Side chains at the interface between a nanobody and AF_0307

The binder covers a mostly helical surface of AF_0307, an uncharacterized protein from Archaeoglobus fulgidus, where nonpolar side chains lie among charged ones. The binder is a nanobody of 121 residues. Every structure and binding effect described here is a computational prediction, not a measurement.

Target sequence: GSAVDYILEKNFGDRFVKKEFKLWPYYENIKEVIKWIENESDAVAFSSHTARLFDSTLLERRGIKIIPIIFVRHPIIRIHSAYHYERKQVDIFRPGPVIARNTDFKGYVEIRLAIPRQEFNVSNFHVFRLADMLHGEKNMKPLEKALIALKRLPFIGLVEEFEKSMTKLEETVREYFPEFKASVIRTNVQFSPDMPLEERLKIIKNEVGKDFYKKLMEINEEDMVLWEKVVDMYKEGF

Starting binder sequence: QWQLVESGGGLVQAGGSLRLSCTASGFTFSDQSMGWYRQTAGNEREWVAVIGSGGDTYYADSVKGRFTISRDNAKNTVYLQMNSLKPEDTAVYYCAKASKTFGSKYWYDYWGQGTPVTVSS

Numbering runs sequentially along each chain rather than following an antibody scheme. At the start, the binder's CDR2 loop sets Y58 against target P95, V98, I99, I111 and I115, and V50 against I111 and A114, while its S53 hydrogen-bonds to target E110. From the framework, W47 rests on target I115 and P116, and Y37 hydrogen-bonds to the backbone of target A114. Each design mutates the binder and is compared with the best so far, called the working design.

Would S53Y, D56H and Y58M, all in CDR2, hurt the binder's grip? Yes, they are predicted to weaken it, so the starting design stays. They replace the serine bonded to target E110, the aspartate against T103 and the tyrosine covering the nonpolar patch. The variant cannot be placed reliably, leaving its new contacts unknown. Losing the serine hydroxyl or the broad ring could be costly, but the effects cannot be separated.

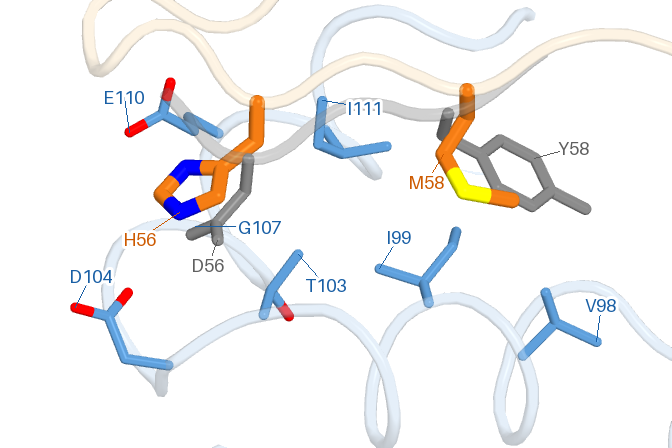
D56H and Y58M near target V98, I99, T103 and I111, with old side chains in gray, new ones in orange and target residues in blue. Dashes in these pictures mark polar contacts in a single prediction; some don't hold up in repeat predictions, and the text doesn't count them.

Is S33Y in CDR1, together with D56G in CDR2, a favourable change? No, the prediction is strongly unfavourable, and neither mutation is kept. Binder S33 only grazes target E110, and D56 lies against T103. After the change, no dependable binding arrangement emerges. Tyrosine may crowd the interface, or glycine may loosen the loop.

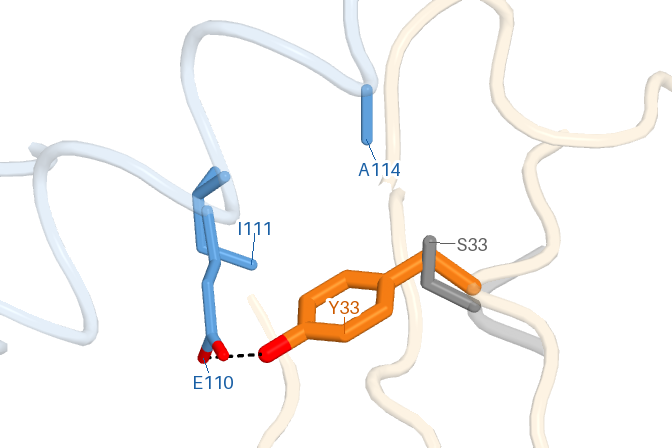
S33Y with target E110, I111 and A114, the old binder overlaid on the new pose.

Does D56S in CDR2, with K100Y and F102R in CDR3, improve or spoil binding? The combination improves predicted binding and becomes the working design. Serine keeps the contact with target T103 while removing a negative charge near target D104. Where lysine only brushed target L113 and E119, Y100 lies against both and reaches I219. Neither phenylalanine nor arginine at binder position 102 makes a steady contact here. Less repulsion and better packing are both plausible causes, but no mutation can take the credit alone.

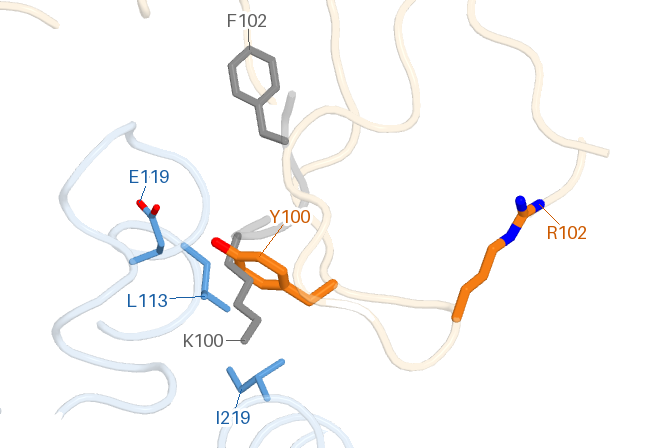
K100Y and F102R with target L113, E119 and I219, the old binder overlaid on the new pose.

Are S56D and Y58R in CDR2, with Y100K in CDR3, likely to hurt the interaction? Yes, the modelled loss is large, and the working design stands. The new complex is too uncertain to show what replaces the old contacts. Two mutations restore starting residues, while Y58R puts a charge where a ring covered the nonpolar patch around target I99 and I111. That makes the arginine a reasonable suspect, though it is not tested alone.

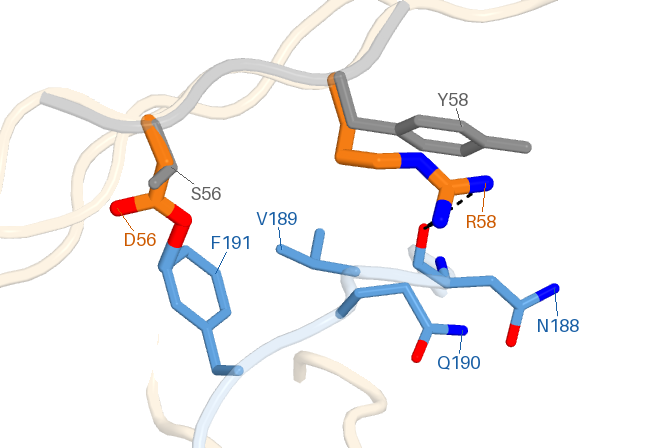
Y58R and S56D with target N188, V189, Q190 and F191, the old binder overlaid on the new pose.

Would Q32Y in CDR1 loosen the binder's hold? No, it is expected to strengthen it, and it is carried forward. Glutamine scarcely reaches target K215, whereas tyrosine forms a hydrogen bond with it. Elsewhere, binder S33 settles against target E110, W47 gains contact with A114, and S56 bonds to the backbone of N102, although binder A98 loses A114. The benefit may therefore come partly from a small shift in how the whole binder sits.

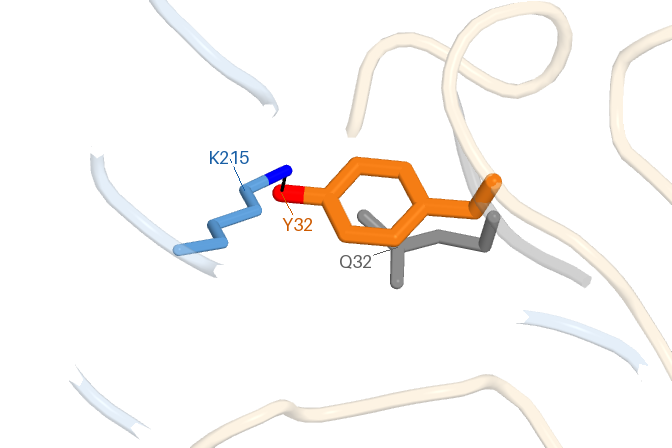
Q32Y with target K215.

Is S56R in CDR2 favourable for binding? No, it is computed to be very unfavourable, so serine stays. That serine touches target T103 and hydrogen-bonds to the backbone of N102. With arginine, the binder has no reliable placement. A short polar side chain seems to suit this close approach to the backbone better than a long one, even with the negative target D104 nearby.

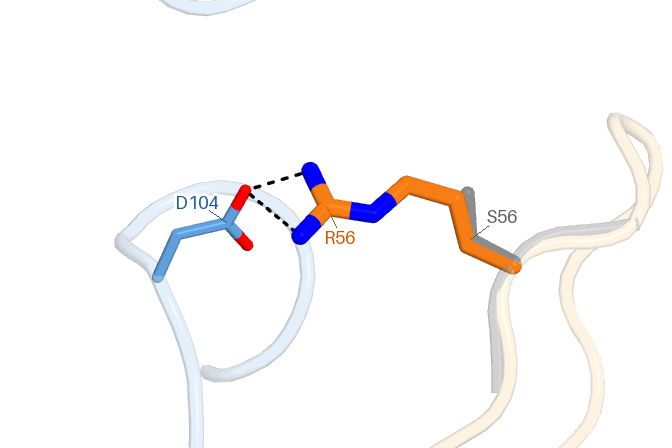
S56R with target D104, the old binder overlaid on the new pose.

Does G52K in CDR2 tend to improve or spoil binding? It spoils predicted binding badly and is dropped. Glycine makes only glancing contact with target E110, and lysine might seem a natural partner for that acid. Yet no trustworthy pose results. The likely difficulty is that a long, charged side chain needs more room than this position offers.

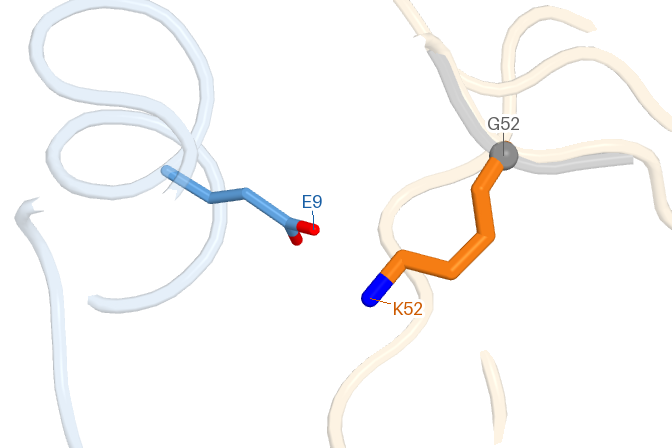
G52K with target E9, the old binder overlaid on the new pose.

Is S33Y on its own likely to hurt the interaction? Yes, the predicted harm is severe, and serine remains. In the working design this CDR1 serine already sits against target E110. The tyrosine variant finds no clear way to bind, which suggests that the ring does not fit. Tyrosine alone could thus account for the earlier result with D56G, although this does not show that the glycine is harmless.

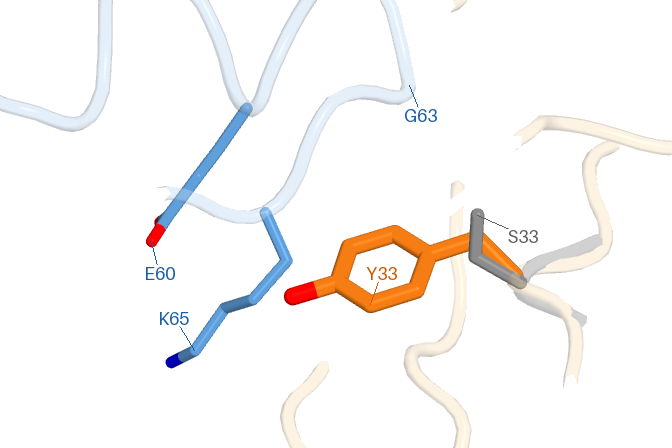
S33Y with target E60, G63 and K65, the old binder overlaid on the new pose.

Would G52A in CDR2 hurt the binder's grip? No, it greatly improves the modelled grip and joins the working design. Where glycine merely skimmed target E110, alanine presses its methyl group against I111. Binder S56 also gains a hydrogen bond to target T103. Together with the lysine result, this suggests a small nonpolar space that glycine leaves empty and lysine overfills.

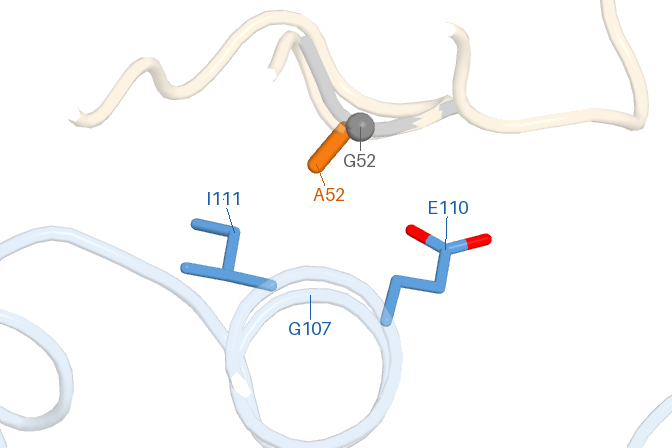
G52A with target G107, E110 and I111.

Is A52H, at the same position, a favourable change? No, predicted binding is far weaker, so alanine is retained. The methyl group against target I111 gives way to a larger, polar ring, and the binder's placement becomes uncertain. This fits the idea of a tight space beside the target helix.

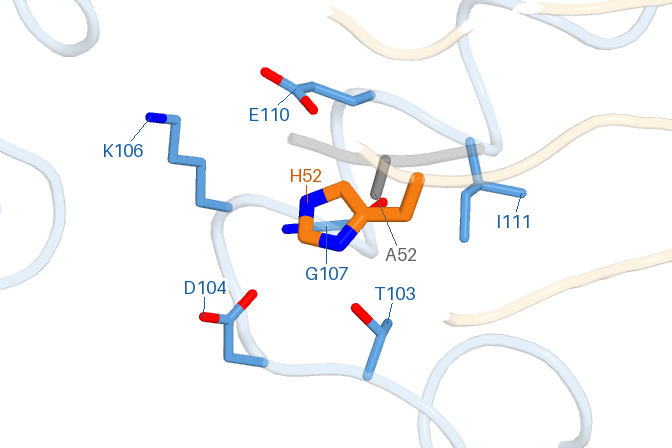
A52H with target T103, D104, K106, G107, E110 and I111.

Does S33V in CDR1 improve or spoil binding? It is predicted to spoil it and is not kept. Valine touches target E110, as serine does, but the surrounding contacts change. Binder V50 gains target I115, and binder W107 gains I115 and P116. Meanwhile W47 and V50 both lose target A114, and S56 loses its hydrogen bond to T103. The branched side chain may nudge the binder into a poorer fit.

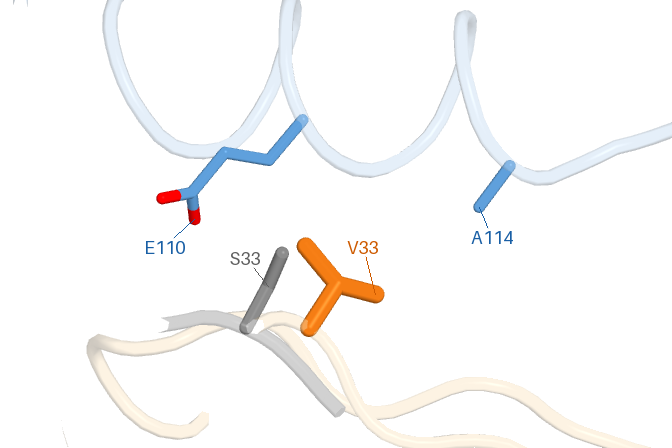
S33V with target E110 and A114.

Is S33A likely to hurt the interaction? No, it is expected to help, and it enters the working design. Alanine lies against target E110 just as serine does, so the contacts do not explain the gain. One reading is that this CDR1 position favours a very small side chain: the serine hydroxyl is dispensable, valine is too wide and tyrosine is much too large.

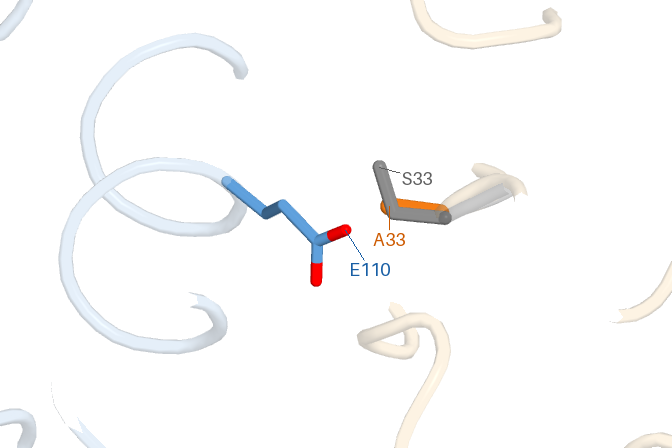
S33A with target E110.

Would W107L in CDR3 weaken the binder's hold? Yes, computed binding is weaker, so tryptophan stays. Its rings lie against target L113, E119 and I219, whereas leucine keeps L113 and trades the others for A114 and I115. Binder Y32 gains packing against target K215 and binder Y108 gains P116, but Y108 loses L113 and its hydrogen bond to the E110 backbone, and W47 loses A114. The broad tryptophan probably both spans this surface and helps position its neighbour.

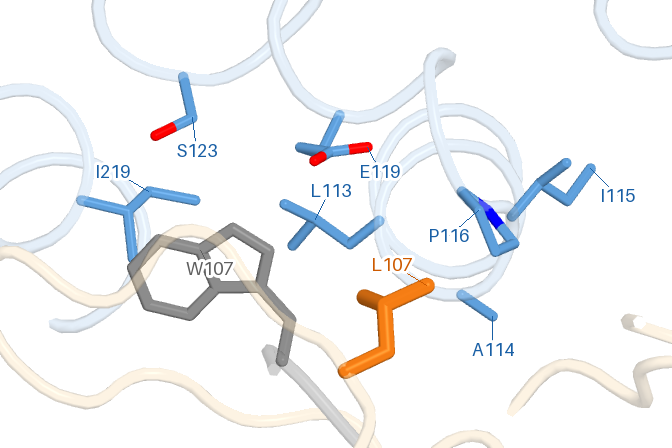
W107L with target L113, A114, I115, P116, E119 and I219.

Is A52H in CDR2 favourable now that binder position 33 holds alanine? No, the prediction is again strongly unfavourable, and A52 stays. Histidine replaces the methyl group that meets target I111, and once more no dependable pose emerges. Trimming the side chain at position 33 apparently does not make room for a ring at 52.

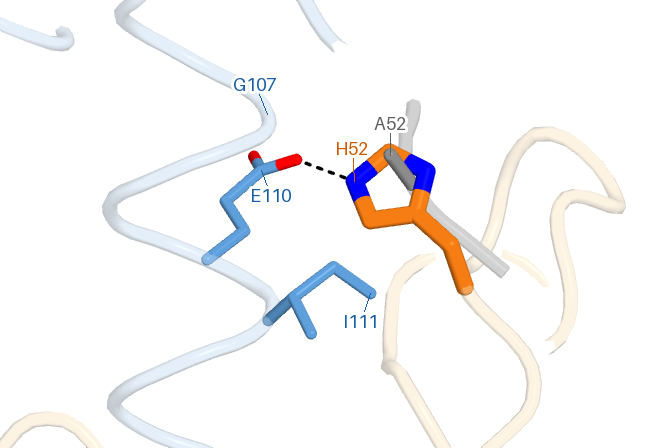
A52H with target G107, E110 and I111.

The best design overall carries Q32Y, S33A, G52A, D56S, K100Y and F102R. It is predicted to bind far better than the start, and its interface is modelled with confidence.

Final binder sequence: QWQLVESGGGLVQAGGSLRLSCTASGFTFSDYAMGWYRQTAGNEREWVAVIASGGSTYYADSVKGRFTISRDNAKNTVYLQMNSLKPEDTAVYYCAKASYTRGSKYWYDYWGQGTPVTVSS

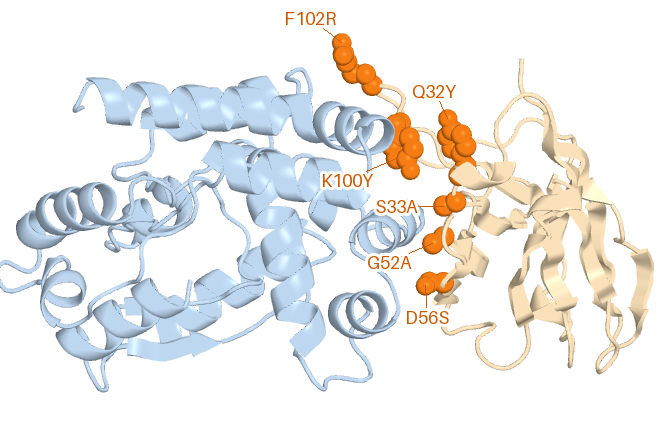
The whole final complex, with the target in pale blue, the binder in pale orange and the side chains that differ from the start as orange spheres.

For this target, the predictions favour a binder with small side chains close to the helix bearing E110 and I111, and aromatic ones around them. Alanine is the best residue tried at binder positions 33 and 52. Short polar residues suit the nearby CDR2 positions, with S53 bonding to target E110 and S56 to the backbone of N102. Binder Y58 covers the nonpolar patch around target I99, while Y37, W47 and V50 hold the stretch from I111 to P116. S53 and Y58 were changed only in combination, and those last three never, so their roles rest mainly on modelled contacts.

In CDR3, the favoured design gathers Y100, W107 and Y108 around target L113, with the first two also reaching I219. Binder R102 forms a salt bridge with target E221 in the final model, though its separate value is untested. Tyrosine is favoured at binder position 32, even though its bond to K215 is not among the final contacts. The predictions argue against bulky residues at 33 and 52, even valine at 33, as well as arginine at 56, leucine at 107 and, less certainly, removing the ring at 58.